The surface that this nanobody covered on ParM, a chromosome segregation protein from Gammaproteobacteria, was built from helices and loops. It offered nonpolar side chains to lie against and charges of both signs to pair with. All structures and binding effects described here were computed rather than measured, and the predictions may be mistaken.

Target sequence: MVKTRFSRNQNDALFILALLETKQFNGAVPVAKMRTMISQPRDGELDASNFRKSLHALEDKGCIELLRARDLSLAAKLTRVGRHQAAKVYRERTGKELDVPPVDDEQMTIFDNED

Starting nanobody: QVQLVESGGGLVQPGGSLRLSCAASGINIRYLRVGWYRQAPGKQRELVARSNSGGSTKYADSVKGRFTISRDNDKSTVYLQMNSLKPEDTAVYYCNILVLNYELLTWEDSWGQGTQVTVSS

Here is the predicted structure of the unmutated complex.
């Protein structure tokens, strides 16, 4: 059994992404927004370069997808694999299970029932 | 809902020691900024000690070397060890934890009710 280790920055990123999915934000999340939210309980002690390195390593682990906007800013979204770790972090930090819709609810159309 | 309950306050002579505890129910404090503030009569609430989520600590100049903040993440409890107490340390001491409001996606201060510390001969 191979154990994958995650850094504090990586778990914080996974937590923020999981939290935003519970609010049905299904798009990519700007990295600058993630860093802003993560840094507040650290009194701003989160280096931008180190955070980006942590996210690239998290992408190398297959847990997120990094996307680049036309202005070259980065955004991130969870992969299916990353959602597994994000659910563990969410449970650890909140005491609750990750409350995201089933896969079918992620693509709701006007003509679909939610069941 | 987060509840913070302080204990350990009381009356002590100058030079004495007290250990304050803050039980934080309903929350995992391991990843949070925790701290102690105090308010003396007629004064503004002021920072005493803070431990941020990255492990760095900060102390008011007036308490450095005498007070120590610590936490037990498994017990969700924050501590303030107060040594060499002086009359000017007399105040109500408040536990503070920076908590994420999941509805507003904002970090908000959560406060206990306070515990009285009185240093008097």
């Amino acid at each position: 059994m191979v154990k994958t280790r995650f850094s504090r920055n990586q778990n914080d990123a996974l937590f923020i992404l999981a939290l935003l999915e519970t609010k049905q934000f299904n798009g990519a999340v700007p990295v600058a927004k993630m860093r802003t939210m993560i840094s507040q309980p650290r009194d701003g002690e989160l280096d931008a370069s180190n955070f980006r390195k942590s996210l690239h390593a998290l992408e190398d682990k297959g847990c997120i997808e990094l996307l680049r906007a036309r202005d070259l800013s980065l955004a991130a979204k969870l992969t299916r694999v990353g959602r597994h770790q994000a659910a563990k972090v969410y449970r650890e930090r909140t005491g609750k299970e990750l409350d995201v819709p089933p896969v079918d609810d992620e693509q709701m159309t006007i003509f679909d029932n939610e069941d | 809902q987060v509840q913070l309950v302080e204990s350990g306050g009381g009356l002590v002579q100058p030079g004495g020691s007290l250990r304050l505890s803050c039980a934080a129910s309903g929350i995992n404090i391991r990843y949070l900024r925790v701290g102690w503030y105090r308010q003396a009569p007629g004064k503004q609430r002021e920072l005493v000690a803070r431990s941020n989520s990255g492990g760095s600590t900060k102390y008011a100049d007036s308490v450095k070397g005498r007070f120590t903040i610590s936490r037990d993440n498994d017990k969700s409890t924050v501590y303030l060890q107060m040594n060499s107490l002086k009359p000017e340390d007399t105040a109500v001491y408040y536990c503070n934890i920076l908590v994420l409001n999941y509805e507003l996606l904002t970090w908000e201060d959560s406060w206990g009710q306070g515990t009285q510390v009185t240093v008097s001969s």

Residues are numbered sequentially along each chain, not by an antibody scheme. The binder's CDR1 loop lay against target Arg8, Glu92 and Arg93. CDR2 met the target loop running from Pro41 to Glu45, and CDR3 reached the helical residues Leu19, Lys23 and Met37. Each step made two replacements in the binder and was compared with the baseline, the best design up to that point.

The first step changed Asn28 to Ser in CDR1 and Tyr102 to Trp in CDR3, and was predicted to reduce binding greatly. Asn28 had hydrogen-bonded to the backbone of target Glu92, while Tyr102 had rested on target Leu19 and Thr94. Serine may have been too short or tryptophan too bulky, but the variant could not be placed reliably on the target, so its contacts were unknown.

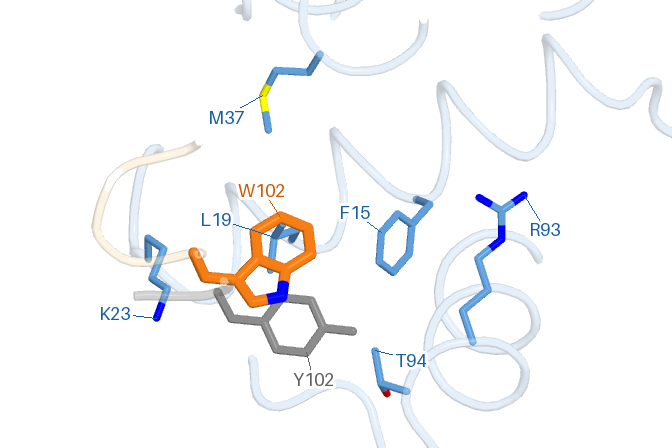
Tyr102 to Trp, overlaid on the earlier pose near target Leu19, Lys23 and Thr94, with the old side chain gray, the new one orange and target residues blue. These views use one predicted model apiece and draw its polar contacts as dashes; the text follows the consensus of the predictions, so the two can differ.

For Asn28 to Thr with Tyr31 to Ile, both in CDR1, the predicted verdict was much worse. Tyr31 had lain against target Arg8, Glu92 and Arg93 and hydrogen-bonded to Glu92. Isoleucine has neither a flat ring nor a hydroxyl, and threonine lacks the amide of Asn28. No dependable binding arrangement emerged to show which loss mattered.

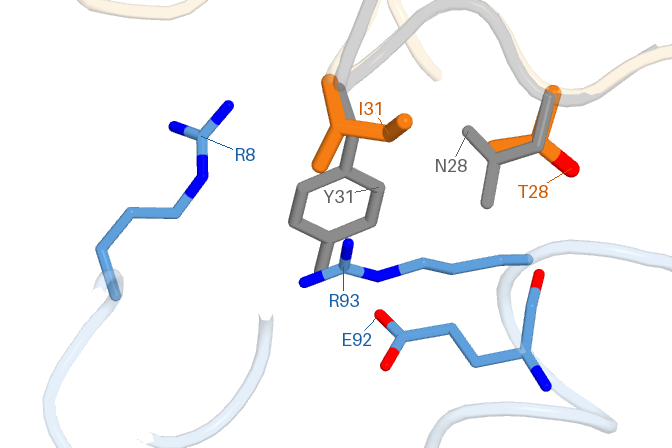
Tyr31 to Ile and Asn28 to Thr, overlaid on the earlier pose beside target Arg8, Glu92 and Arg93.

When Arg50 to Lys in CDR2 and Leu100 to Phe in CDR3 were modeled, the complex was strongly destabilized. Arg50 had formed a salt bridge with target Asp43, and Leu100 had touched target Leu19. Lysine keeps the charge but not arginine's broad hydrogen-bonding head, and phenylalanine needs more room than leucine. Either could have interfered, though the variant's position was too uncertain to tell.

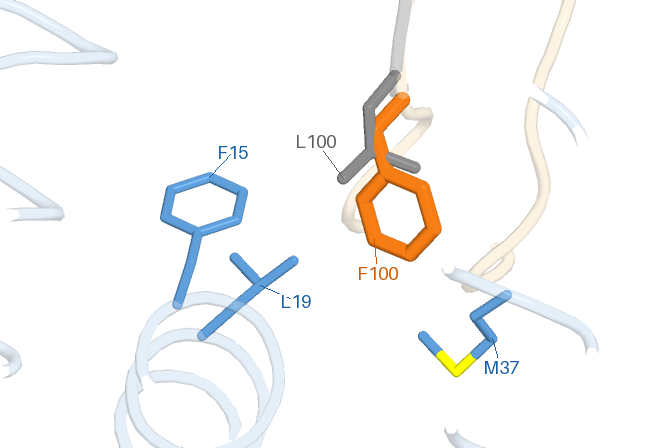
Leu100 to Phe near target Phe15, Leu19 and Met37.

Asn52 to Leu and Ser53 to Ala, in CDR2, were predicted to improve binding. Leu52 gave up asparagine's hydrogen bonds to target Arg42, Asp43 and Glu45, and packed against Arg42 and Asp43. Ala53 lost the hydroxyl's bond to target Pro41 and a backbone bond to target Arg8, but still sat on Pro41, bonded backbone to backbone. Hydrogen bonds at an interface must repay the cost of shedding water, and these may have yielded little. The pair became part of the baseline.

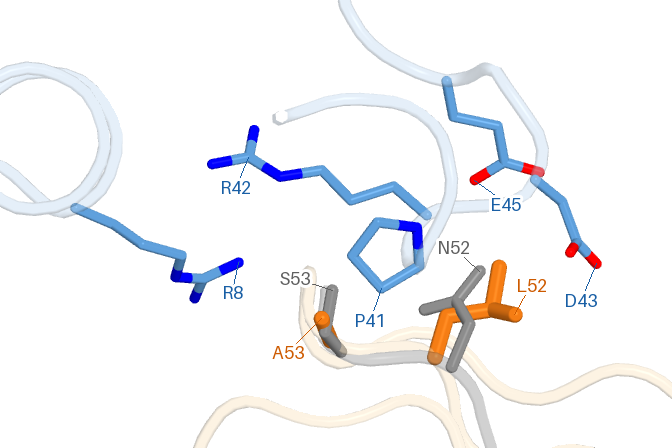
Asn52 to Leu and Ser53 to Ala with target Arg8, Pro41, Arg42, Asp43 and Glu45.

Next came Tyr31 to Ser and Leu100 to Ser, for which the computed result was far worse. Tyr31 had been pressed against target Glu92 and Arg93, whereas Leu100 only grazed target Phe15, Leu19 and Met37 in this baseline. Serine retains a hydroxyl but cannot carry it as far as tyrosine does. The loss of surface in both loops may explain why no convincing complex was found.

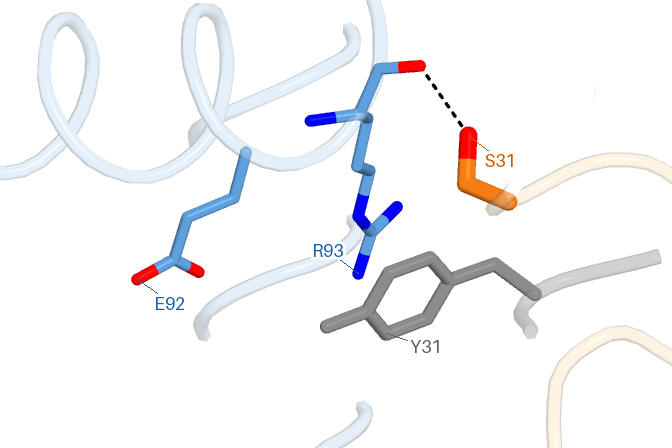
Tyr31 to Ser beside target Glu92 and Arg93.

Modeling Gly54 to Leu in CDR2 with Tyr102 to Glu stabilized the complex. Gly54 had offered only a backbone hydrogen bond to target Arg8, whereas leucine lay against both Arg8 and Arg42, whose long stems can serve as nonpolar surface. Glu102 left target Phe15 and Thr94 but stayed on Leu19, adding a hydrogen bond to target Tyr90 and a salt bridge with target Lys96. Binder Tyr31 and Leu100 also settled against target Arg8 and Phe15, respectively. Either replacement could have supplied the gain, and both were carried forward.

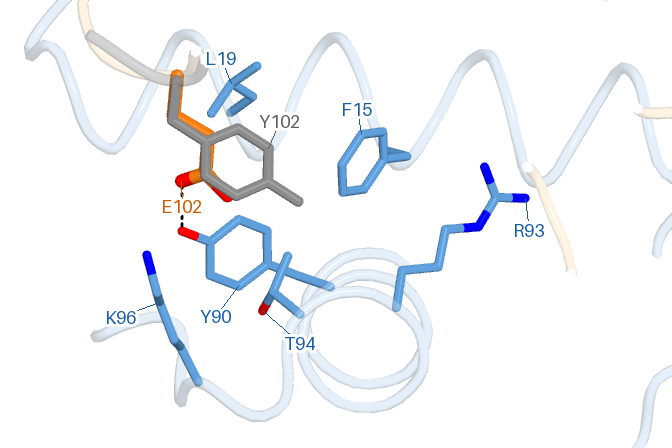
Tyr102 to Glu among target Phe15, Leu19, Tyr90, Thr94 and Lys96.

The predicted effect of Arg50 to Lys with Trp107 to Gln, in CDR3, was a large loss of binding. Trp107 had covered target Gln40 and Pro41 while hydrogen-bonding to the backbone of target Met37. Glutamine can donate such a bond but has no ring to lay over a proline. The variant had no trustworthy placement, and the change to Arg50, the partner of target Asp43, could also have been responsible.

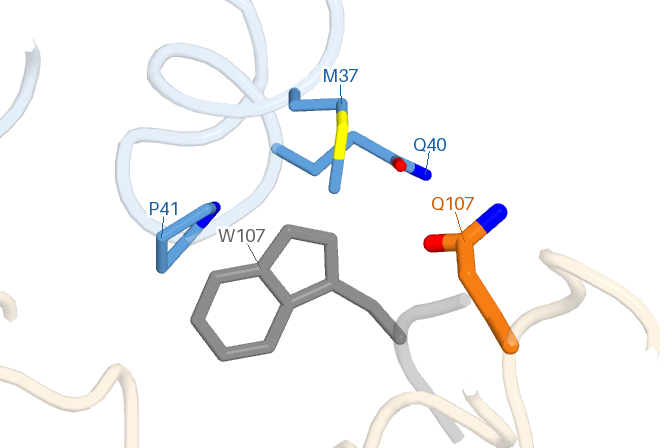
Trp107 to Gln, overlaid on the earlier pose by target Met37, Gln40 and Pro41.

Leu52 to Lys with Ser56 to Asp, both in CDR2, was judged much worse in the prediction. Lys52 stayed on target Arg42 and gained a salt bridge with target Glu45. However, Asp56 put a negative charge close to that same glutamate, which serine had only brushed. Binder Tyr31 and Ala53 lost touch with target Arg8, and binder Arg33 with target Pro41. Repulsion and a shifted fit plausibly outweighed the new ion pair.

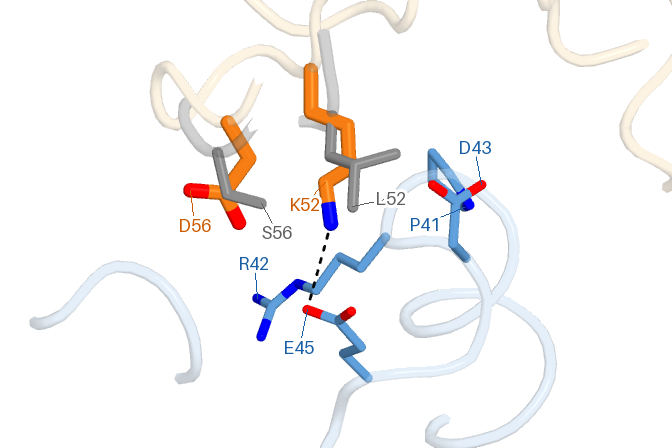
Leu52 to Lys and Ser56 to Asp against target Arg42, Asp43 and Glu45.

With Tyr31 to Phe and, in CDR2, Lys58 to Asn, the modeled complex was less stable. Phenylalanine preserved the ring's contacts with target Arg8, Glu92 and Arg93 but could not hydrogen-bond to Glu92. The short, neutral Asn58 forfeited salt bridges with target Asp43 and Glu45. A new bridge between binder Arg30 and target Glu92 apparently did not compensate.

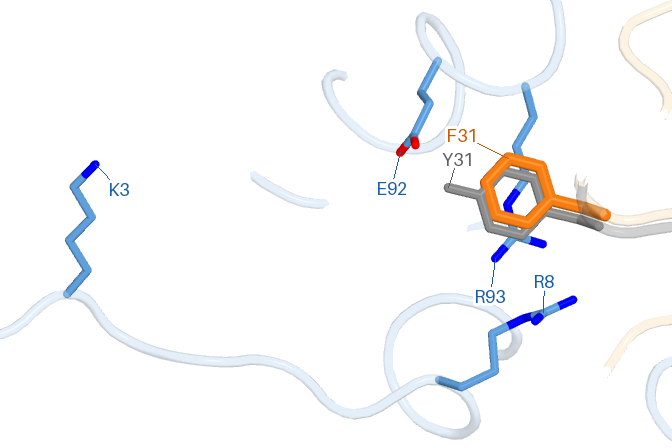
Tyr31 to Phe beside target Arg8, Glu92 and Arg93.

Changing Leu54 to Arg and Lys58 to Leu was expected to weaken binding sharply. Where leucine had nestled against target Arg8 and Arg42, Arg54 scarcely reached Arg8, as might be expected of a positive charge among others. Leu58 could not replace lysine's salt bridges with target Asp43 and Glu45. Both side chains seemed poorly matched to the local charge.

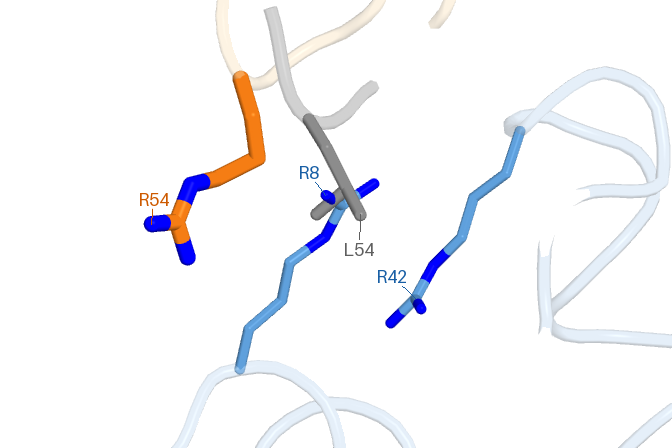
Leu54 to Arg near target Arg8 and Arg42.

For Asn28 to Ile with Ala53 to Val, the computed verdict was worse. Ile28 traded the hydrogen bond to target Glu92 for packing on target Arg93 and Thr94. Val53 retained a backbone bond to target Arg8, which Ala53 had regained by then, but lost both the packing and the backbone bond at target Pro41. A branched side chain may have been too large for so close an approach.

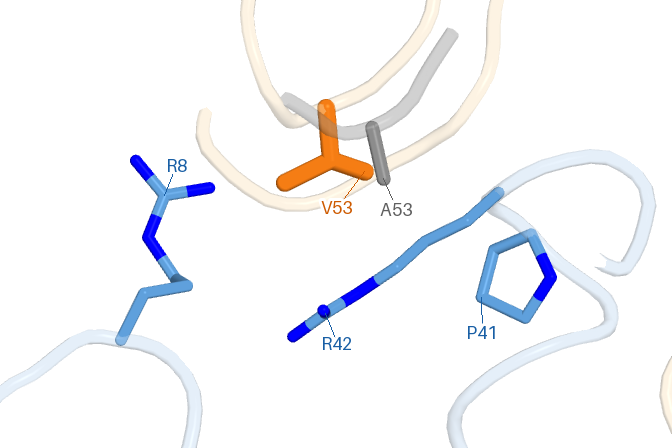
Ala53 to Val with target Arg8, Pro41 and Arg42.

When Tyr31 to Lys and Trp107 to Gln were modeled together, the complex was severely destabilized. This removed one aromatic ring from target Arg8, Glu92 and Arg93 and another from target Gln40 and Pro41. Lysine could in principle pair with Glu92, though it would also face the arginines. The prediction settled on no credible arrangement in which to examine this.

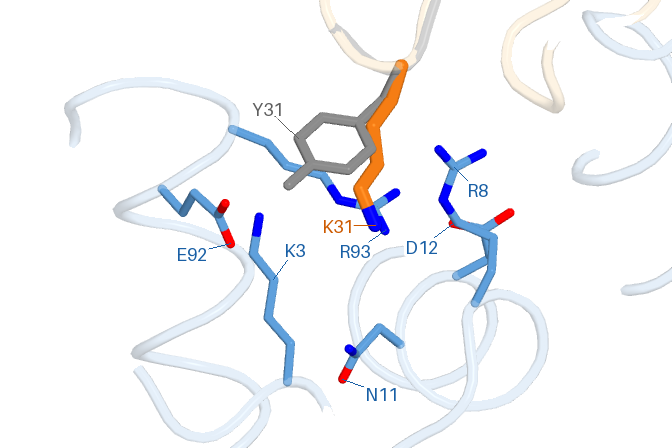
Tyr31 to Lys, overlaid on the earlier pose near target Arg8, Glu92 and Arg93.

Arg30 to His with Tyr31 to Gly, in CDR1, was predicted to cut binding substantially. Arg30 had only skimmed target Arg8, and histidine made no lasting contact. Glycine left a mere trace of tyrosine's hold, a light touch on Arg8. Binder Leu52 also slipped off target Arg42, and binder Glu102 lost its bond to target Tyr90, suggesting that the disturbance spread to the other loops.

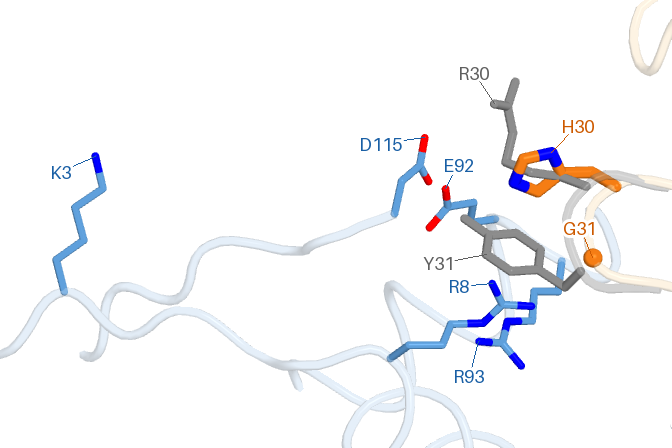
Tyr31 to Gly and Arg30 to His near target Arg8, Glu92 and Arg93.

Tyr31 to Phe with Leu54 to Phe came out far worse in the calculation. Phe31 remained on target Glu92 and Arg93, without the hydrogen bond or the contact with target Arg8. Phe54 packed on Arg8 and bonded to it through the backbone, but abandoned target Arg42. Binder Ala53 came away from target Pro41, perhaps displaced by the rigid ring next door.

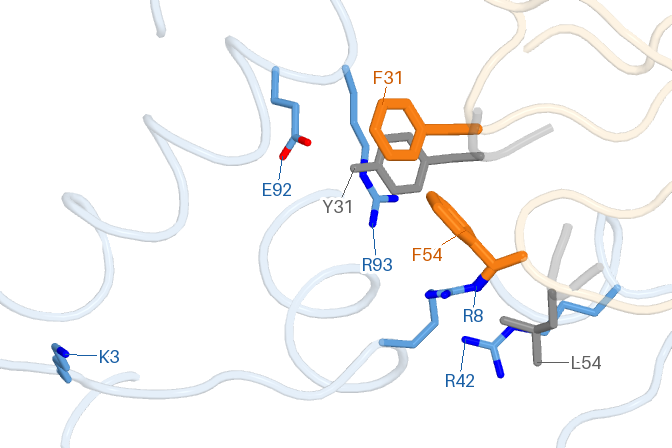
Tyr31 to Phe and Leu54 to Phe with target Arg8, Arg42, Glu92 and Arg93.

The model with Leu54 to Phe and Leu100 to Ala was also markedly destabilized. Phe54 again touched target Arg8 but not Arg42, and alanine was too short to stay on target Phe15 and Leu19. Binder Trp107 gained contact with target Met37, but binder Tyr31 and Ala53 lost theirs with Arg8, and binder Leu52 left target Asp43. Nonpolar character alone was apparently insufficient without the matching size and shape.

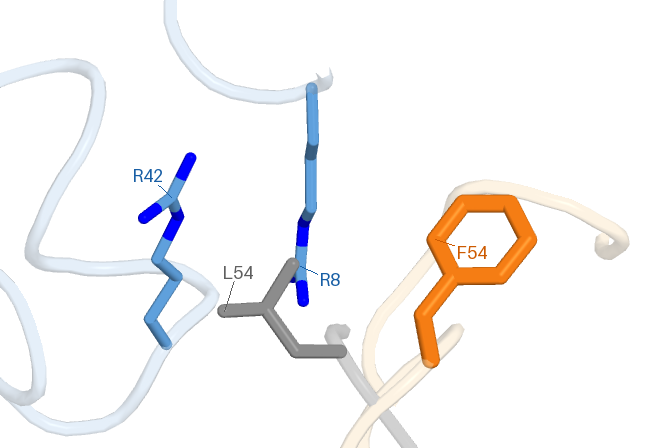
Leu54 to Phe beside target Arg8 and Arg42.

Leu52 to Arg with Leu54 to Pro greatly reduced predicted binding. The local contacts looked favorable, since Arg52 hydrogen-bonded to the backbone of target Arg42 and formed salt bridges with target Asp43 and Glu45, while Pro54 still met target Arg8 and Arg42. Between them, however, binder Ala53 lost its hold on target Pro41. Proline's constrained backbone or arginine's bulk may have distorted the loop.

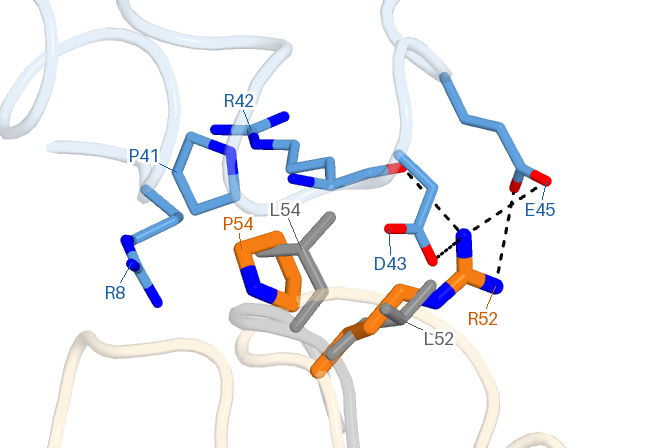
Leu52 to Arg and Leu54 to Pro with target Arg8, Pro41, Arg42, Asp43 and Glu45.

For Glu102 to Ile with Trp107 to Ser, both in CDR3, the forecast was much worse. Isoleucine could not reproduce glutamate's bonds to target Tyr90 and Lys96, and serine was far too small to cover target Gln40 and Pro41. As with the earlier variants lacking Trp107, the binder's position on the target could not be established.

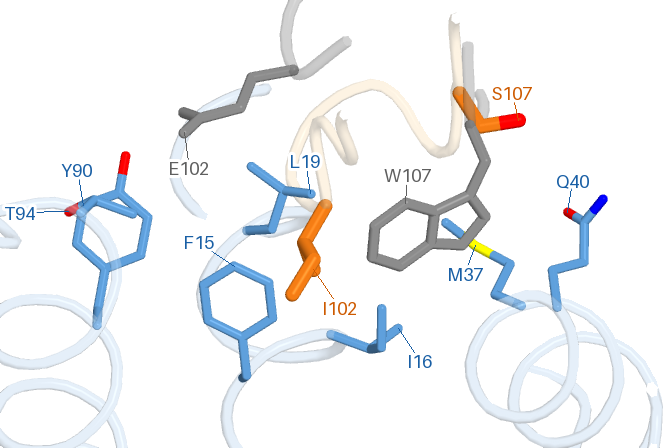
Glu102 to Ile and Trp107 to Ser, overlaid on the earlier pose near target Leu19, Met37, Gln40 and Tyr90.

When Leu52 to Asn and Ser56 to Lys were modeled, the complex was stabilized. The restored asparagine hydrogen-bonded to target Asp43 and the backbone of target Arg42. Lys56 lay along target Glu45 and formed a salt bridge with it, where aspartate had earlier brought a like charge. Binder Lys58 lost its bridges to Asp43 and Glu45, so these were evidently dispensable here. The pair entered the baseline, and the return of Asn52 suggested that leucine had not been essential to the earlier gain.

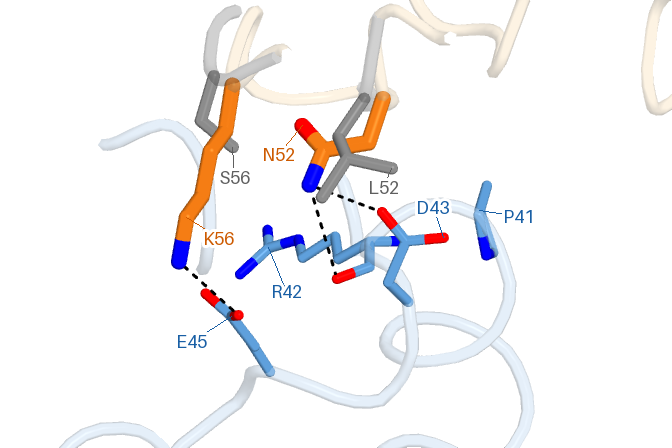
Leu52 to Asn and Ser56 to Lys against target Arg42, Asp43 and Glu45.

Asn52 to Asp with Leu105 to Thr, in CDR3, did essentially nothing to predicted binding. Asp52 packed on target Arg42 and Asp43 and bonded to the latter's backbone, but brought like charges together. The salt bridges from binder Arg33 to Asp43 and from binder Lys56 to target Glu45 disappeared. Thr105 moved from target Leu19 to Leu20 and Lys23, and binder Glu102 gained packing on target Tyr90. Gains and losses may have canceled, and the baseline was kept.

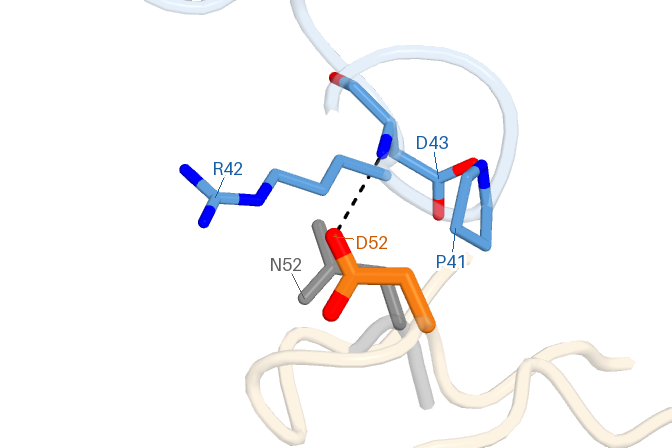
Asn52 to Asp beside target Pro41, Arg42 and Asp43.

The best design overall therefore carried Ser53 to Ala, Gly54 to Leu, Ser56 to Lys and Tyr102 to Glu. It was predicted to bind far better than the starting nanobody, with a confidently modeled interface.

Final nanobody: QVQLVESGGGLVQPGGSLRLSCAASGINIRYLRVGWYRQAPGKQRELVARSNALGKTKYADSVKGRFTISRDNDKSTVYLQMNSLKPEDTAVYYCNILVLNEELLTWEDSWGQGTQVTVSS

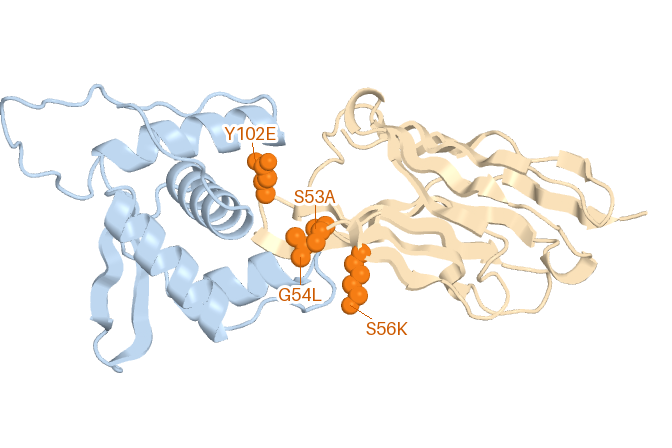
The whole final complex, with the target pale blue, the binder pale orange and the side chains that differ from the start as orange spheres.

Because replacements always came in pairs, the preferences at single positions remained inferences. The predictions favored Tyr31 against target Arg8, Glu92 and Arg93, with Asn28 bonding alongside it, and Trp107 over target Gln40 and Pro41. Every variant that replaced either aromatic residue fared worse. They also favored a small residue at binder position 53, close enough to bond with the backbone of Pro41, and leucine at 54 against target Arg8 and Arg42. Leucine at binder position 100 suited target Phe15 and Leu19.

In charge, the predictions favored Arg33 and Arg50 facing target Asp43, Lys56 facing target Glu45, Glu102 facing target Lys96 and Glu103 facing target Lys23. Binder position 52 accepted asparagine, leucine or aspartate in different settings, while variants with lysine or arginine there fared badly despite new salt bridges. The changes to avoid, on these predictions, were loss of Tyr31 or Trp107, lysine at 50, an acid at 56, a positive charge, aromatic ring or proline at 54, and anything that pulled CDR2 away from target Pro41.